Engineer: The target is the lactose/cellobiose-specific IIB subunit of a Bacillota PTS system: MKTIIVACGSGIATSTVATSKLKAGLEAKGLLDQVKFIQTSLAELPSIASNQDVIVTTAQGGEGYGIPVVSGLSLLTGMGAQATIDNVIEILGL

The starting design is a 79-residue minibinder: SMRNYIRTIIEFAKRILRELKEKGISKRAERIVERAIRFYKRMLRKVNSITAREYKRIDEYIQLLIIIKRKIEAVDANQ

A model of the two together, with the target as the first chain:
Amino acid sequence: MKTIIVACGSGIATSTVATSKLKAGLEAKGLLDQVKFIQTSLAELPSIASNQDVIVTTAQGGEGYGIPVVSGLSLLTGMGAQATIDNVIEILGL
Amino acid sequence: SMRNYIRTIIEFAKRILRELKEKGISKRAERIVERAIRFYKRMLRKVNSITAREYKRIDEYIQLLIIIKRKIEAVDANQ
Repeated sequence: MKTIIVACGSGIATSTVATSKLKAGLEAKGLLDQVKFIQTSLAELPSIASNQDVIVTTAQGGEGYGIPVVSGLSLLTGMGAQATIDNVIEILGL
Repeated sequence: SMRNYIRTIIEFAKRILRELKEKGISKRAERIVERAIRFYKRMLRKVNSITAREYKRIDEYIQLLIIIKRKIEAVDANQ
């Protein structure tokens, strides 16, 4: 079971949209049941980042925890969303 | 980078504005998107000195842009 942190700058609206897009993309490839999601803010990352497999962030940041960071902005805009989903899958080794 | 992040948002907002104008959906939405573009261009010029309040406003405008995009999509689905 792999864990995806989906982080936003403030509030949870953008992380909710990004999570929904990731779920749809993973479901289309039959991988949804192999992942778990944690929605958070960048401010809360220090308290939850350990033991997670990838950070997808809709704001700038999220580096410094020894975990790969992927921009989720494409998931919000729809521009390049599939490439982002593919990159997350590759990072997770799925 | 923060510069590329802001540039991407500006391009997203410009696409939304074009659709609003072409489809005539809402002048209020056009004004909101125009304000967002001006704000993000200002943030791009001062990217190394963005304040905490301005970071919060970056997030608030993204949320508004997503709401407006969803309204455009709802109009398209009824066509």

How does it sit?

Analyst: Every structure here, like every gain, loss or tie, is computed rather than measured. On binder helix 1, Met2 meets target Gln60, Tyr5 lies against target Thr58, Ala59 and Leu73, and Thr8 and Ile9 also touch that leucine. Binder Phe12 and Arg15 reach target Thr77 and Met79, respectively. On helix 3, Asp59 engages the target's Gly9–Ser10 loop, Gln63 meets target Ala13, and Ile66 rests on target Leu76.

Engineer: The first trial pairs binder mutations p.Phe12Trp and p.Tyr55Arg. Phe12 touches target Thr77, while Tyr55 has no steady partner. Does predicted affinity rise or fall?

Analyst: It rises greatly, and this variant becomes the baseline. Trp12 spans target Thr77 and Met79, while Arg55 makes no steady contact. The larger ring may bury more surface, but the mutations come together, so neither can be credited alone.

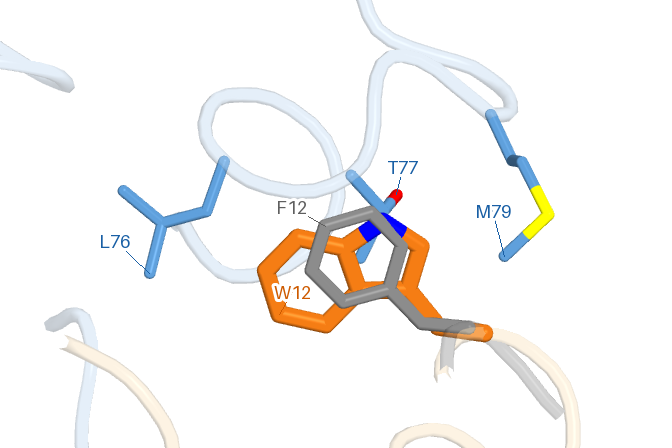
Mutation p.Phe12Trp, with the old side chain gray, the new one orange, and target Leu76, Thr77 and Met79 blue. Only one of the repeated predictions is pictured each time, with dashes for its possible hydrogen bonds; some don't hold up in repeat predictions, and the text doesn't count them.

Engineer: Binder Ile62 grazes target Thr14 and Leu76. What does p.Ile62Leu do to binding?

Analyst: Predicted binding strengthens, and the mutation is kept. Leu62 settles against target Thr14, Leu73 and Leu76, and binder Gln63 gains a hydrogen bond to the backbone of target Ile12. Branching farther from the main chain probably suits this largely nonpolar patch.

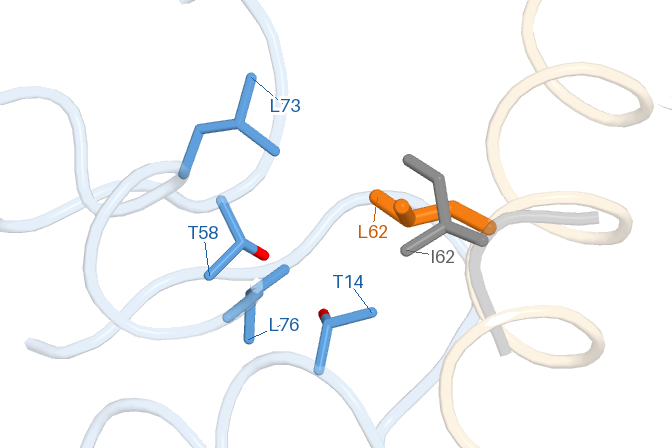
Mutation p.Ile62Leu with target Thr14, Thr58, Leu73 and Leu76.

Engineer: Binder Asp59 touches target Gly9 and hydrogen-bonds to Ser10's backbone and side chain. Imagine p.Asp59His: how would affinity compare?

Analyst: It is predicted to be far lower, so Asp59 stays. Histidine touches target Gly9 and Ala59 but makes neither bond. Binder Gln63 shifts its backbone bond from target Ile12 to Ser10 and leaves Gly11. A small carboxylate likely fits this loop's hydrogen-bond donors better than a ring.

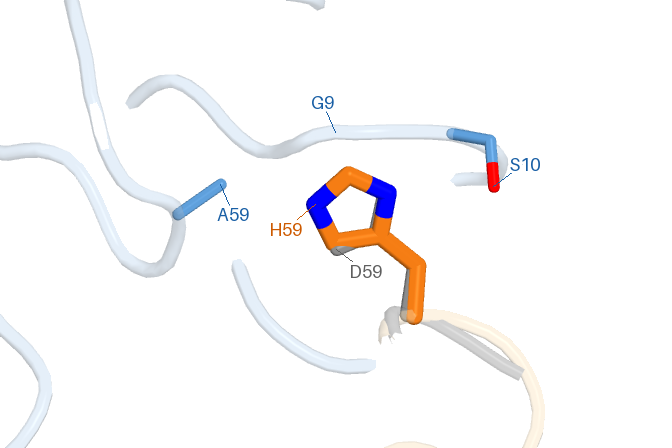
Mutation p.Asp59His with target Gly9, Ser10 and Ala59.

Engineer: Binder Ile9 rests on target Leu73. Does p.Ile9Trp gain or lose affinity?

Analyst: It loses heavily in the prediction and is dropped. No reliable pose emerges, so the new contacts are unknown. Tryptophan may simply be too bulky here.

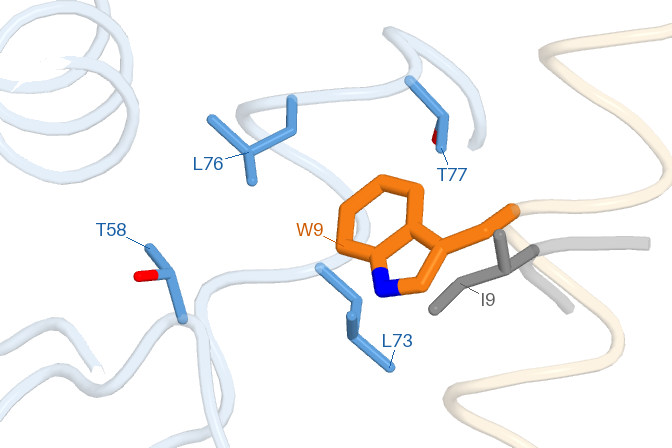
Mutation p.Ile9Trp with target Thr58, Leu73, Leu76 and Thr77.

Engineer: At that same contact, what effect does p.Ile9Leu have?

Analyst: Computed binding is about unchanged, and Ile9 stays. Leucine still meets target Leu73, though binder Gln63 loses its bond to target Ile12. The position seems to accept either branching pattern at this size.

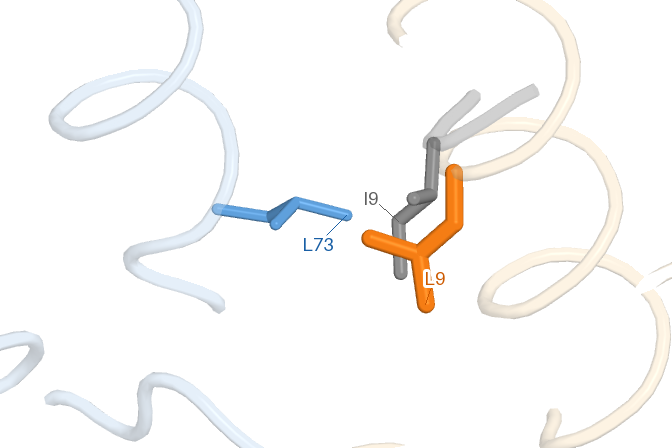
Mutation p.Ile9Leu beside target Leu73.

Engineer: Binder Arg15 lies against target Met79. How would a version with p.Arg15Met compare?

Analyst: Its expected affinity is comparable, so the baseline holds. Methionine keeps that contact, suggesting that arginine contributes through its long hydrocarbon stem more than its charge.

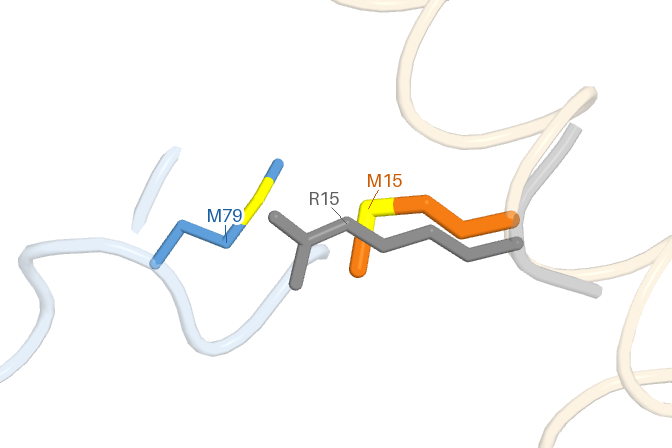
Mutation p.Arg15Met beside target Met79.

Engineer: Binder Tyr5 now contacts target Thr58, Ala59, Gln60 and Leu73, and hydrogen-bonds to Thr58's backbone. Tell me whether p.Tyr5Arg gains or loses affinity.

Analyst: The predicted loss is large, and Tyr5 stays. Arginine retains the hydrogen bond but lies against only target Ala59. Binder Asp59 also loses its hold on target Gly9 and Ser10. The broad ring probably seats the binder in a way a flexible, charged chain cannot.

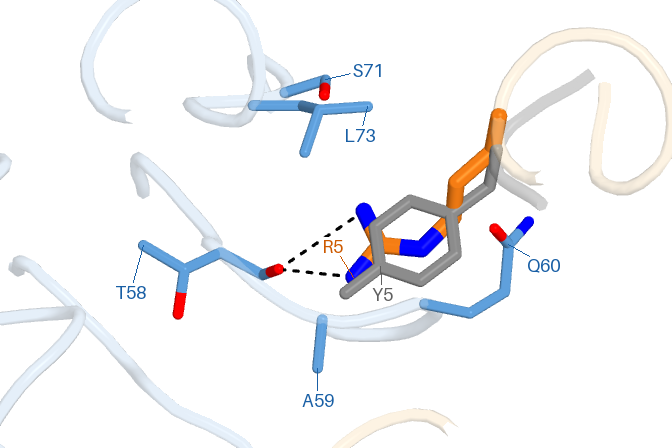
Mutation p.Tyr5Arg with target Thr58, Ala59, Gln60, Ser71 and Leu73.

Engineer: Binder Leu62 touches target Thr14, Leu73 and Leu76, and binder Ile66 touches target Thr14 and Leu76. What follows from combining p.Leu62Tyr and p.Ile66Asn?

Analyst: Modelled binding becomes far weaker, and neither is kept. The variant cannot be placed with confidence. Tyrosine may crowd the patch while asparagine removes nonpolar surface, but this trial cannot separate their effects.

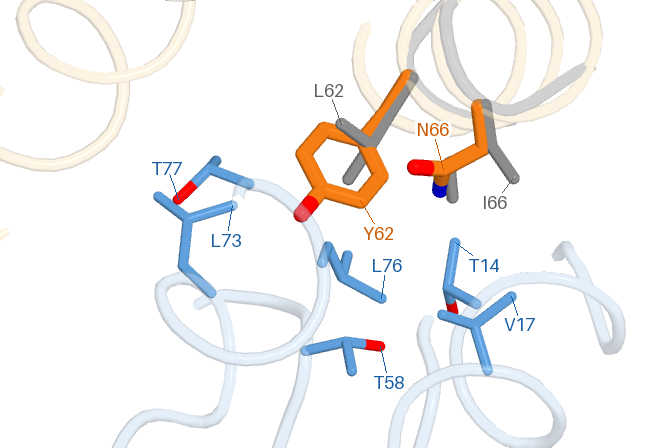
Mutations p.Leu62Tyr and p.Ile66Asn laid onto the earlier pose, with target Thr14, Val17, Leu73 and Leu76.

Engineer: Binder Lys56 only brushes target Ser10. With p.Lys56Arg alone, how would affinity compare?

Analyst: It is predicted to be roughly equal, so Lys56 remains. Arginine brushes the same serine, and exchanging positive side chains at so marginal a contact apparently matters little.

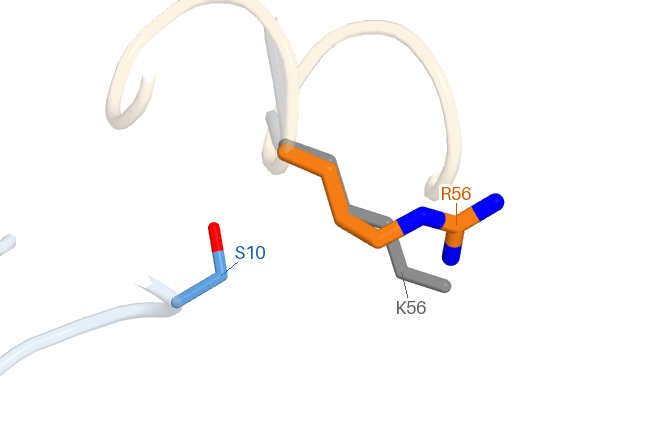
Mutation p.Lys56Arg beside target Ser10.

Engineer: Binder Glu11 has no lasting contact with the target. Does p.Glu11Ile raise or lower affinity?

Analyst: It raises computed affinity and joins the baseline. Ile11 reaches target Met79, and binder Trp12 gains a hydrogen bond to the backbone of target Thr77. A hydrocarbon side chain is plausibly a better neighbour for methionine than a carboxylate is.

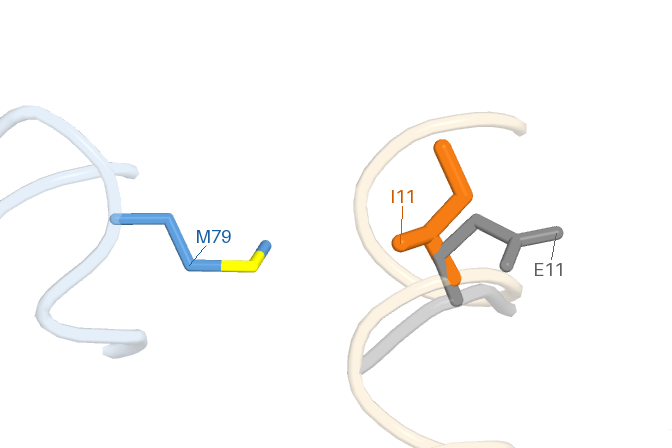
Mutation p.Glu11Ile beside target Met79.

Engineer: Binder Arg15 also leans on target Met79. What consequence does p.Arg15Leu have?

Analyst: Predicted binding weakens, so Arg15 stays. Leucine scarcely reaches the methionine. Binder Trp12 loses its bond to target Thr77, and binder Gln63 loses its contact with target Gly11 and its bond to Ala13's backbone. Since methionine is tolerated at position 15, reach seems to matter more than charge.

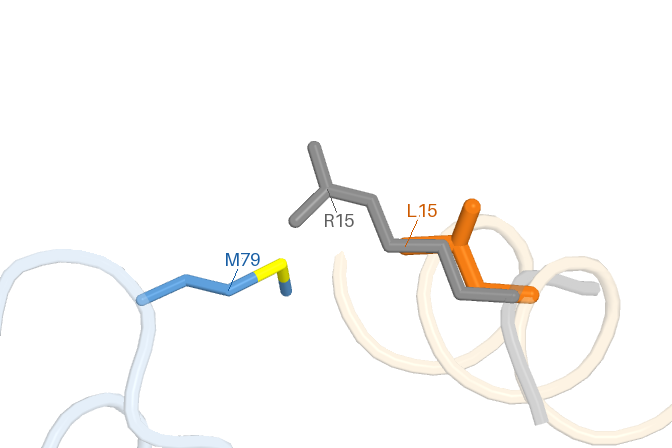
Mutation p.Arg15Leu beside target Met79.

Engineer: Binder Arg70 skims target Val17. Suppose the only change is p.Arg70Leu: where does affinity stand?

Analyst: Higher, by prediction, and the mutation carries forward. Leu70 still only skims the valine. Binder Ile66 now packs against that valine, and binder Asp59 against target Ser10, though without its bond to the serine's side chain. Binder Trp12 loses its bond to target Thr77 and its contact with Met79. These mixed changes do not clearly explain the gain.

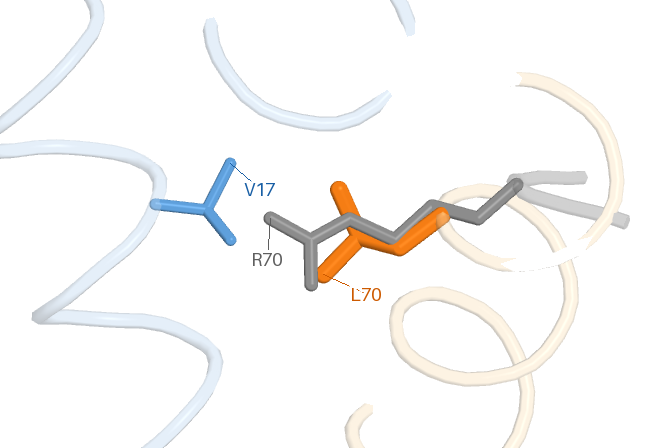
Mutation p.Arg70Leu beside target Val17.

Engineer: Binder Asp59 now sits against target Gly9 and Ser10, bonding to the serine's backbone. Is p.Asp59Glu a gain or a loss?

Analyst: A large predicted loss, so Asp59 is retained. There is no dependable pose to inspect. Glutamate keeps the charge but adds a methylene, so, together with histidine, it suggests that this loop needs aspartate's particular length and geometry.

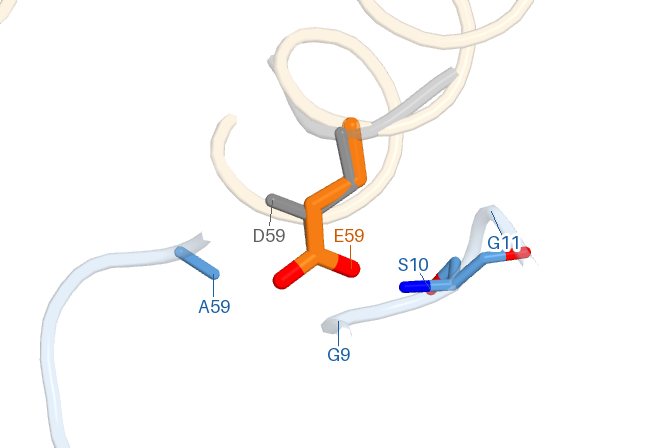
Mutation p.Asp59Glu laid onto the earlier pose, with target Gly9, Ser10, Gly11 and Ala59.

Engineer: In this baseline, binder Arg55 hydrogen-bonds to the backbone of target Gln60. How does p.Arg55His affect binding?

Analyst: Modelled binding stays about the same, and Arg55 remains. Histidine finds no steady partner, while binder Leu70 moves against target Val17. Either the lost bond is worth little or the new contact offsets it.

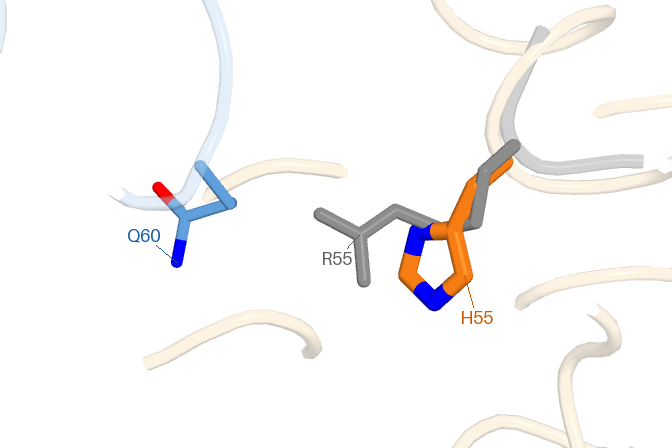
Mutation p.Arg55His beside target Gln60.

Engineer: Binder Tyr5 still bonds to target Thr58 and touches it along with Ala59, Gln60 and Leu73. How would a p.Tyr5Phe version compare?

Analyst: Predicted affinity is similar, so Tyr5 stays. Phenylalanine gives up the hydrogen bond but preserves the packing. Arginine keeps the bond and fares far worse, so the ring appears to be what matters.

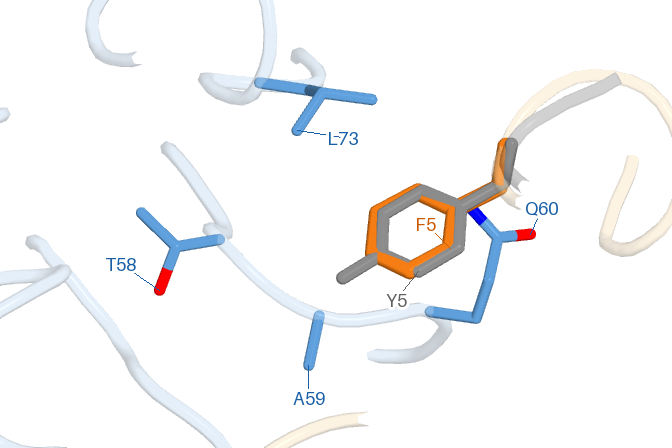
Mutation p.Tyr5Phe with target Thr58, Ala59, Gln60 and Leu73.

Engineer: Binder Ile66 rests on target Val17 and Leu76. Does p.Ile66Asn by itself gain or lose affinity?

Analyst: It loses computed affinity and is set aside. Asparagine touches target Thr14 instead. Binder Asp59 lets go of target Ser10, binder Gln63 moves its backbone bond from target Ile12 to Ser10, and binder Leu70 meets target Val17. A polar amide probably covers the valine and leucine poorly. The larger loss alongside p.Leu62Tyr hints that tyrosine also hurts, although the baselines differ.

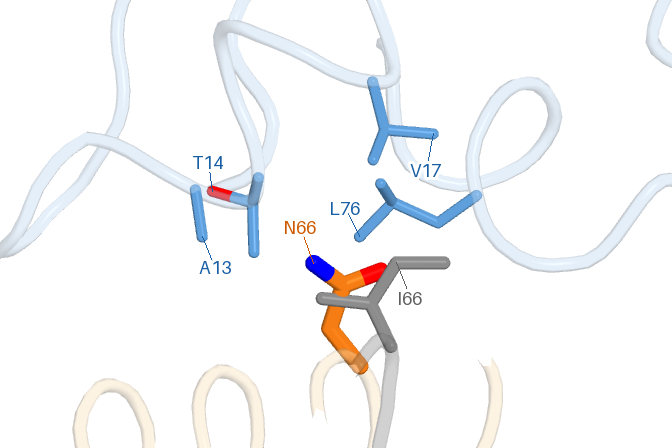
Mutation p.Ile66Asn with target Ala13, Thr14, Val17 and Leu76.

Engineer: Binder Leu70 makes only glancing contact with target Val17. What does p.Leu70Tyr do?

Analyst: Predicted binding becomes much weaker, and Leu70 stays. Tyrosine actually makes fuller contact with the valine, so the contacts do not account for the loss. Its bulk or hydroxyl may be awkward here.

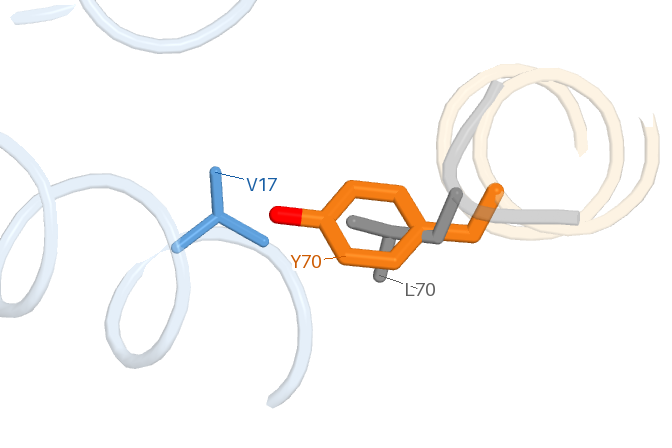
Mutation p.Leu70Tyr beside target Val17.

Engineer: Which design ranks highest overall?

Analyst: The one carrying p.Glu11Ile, p.Phe12Trp, p.Tyr55Arg, p.Ile62Leu and p.Arg70Leu: SMRNYIRTIIIWAKRILRELKEKGISKRAERIVERAIRFYKRMLRKVNSITARERKRIDEYLQLLIIIKLKIEAVDANQ

It ranks far above the start, with a confidently predicted interface. Binder Trp12 ends up against target Leu76 and Thr77, and binder Gln63 hydrogen-bonds to the backbones of target Ile12 and Ala13. Binder Ile11 and Leu70 are not among its firm contacts, despite their predicted benefits.

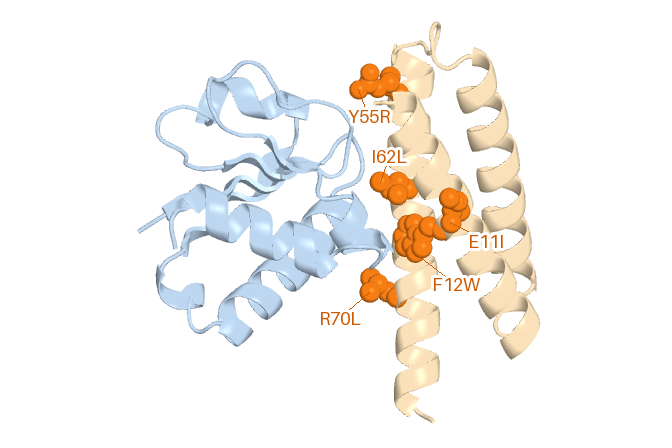
The final complex, with the target pale blue, the binder pale orange, and side chains that differ from the start as orange spheres.

Engineer: What does this target want from a binder?

Analyst: The predictions favor well-fitted nonpolar contact around target Leu73 and Leu76, beside a precise polar grip on target Gly9 through Ala13. On binder helix 1, that means an aromatic ring at 5, isoleucine or leucine at 9, isoleucine over glutamate at 11, and a long chain such as arginine or methionine at 15. Trp12 is favored as tested, together with Arg55. On helix 3, they favor aspartate at 59, leucine at 62 and 70, and isoleucine at 66. Gln63 supplies backbone bonds but is never varied, while 55 and 56 tolerate the single swaps tried.

They disfavor histidine or glutamate at 59, arginine at 5, leucine at 15, asparagine at 66, and large rings at 9, 70 and possibly 62. Side-chain shape and reach appear to count for more than keeping a charge or any one hydrogen bond.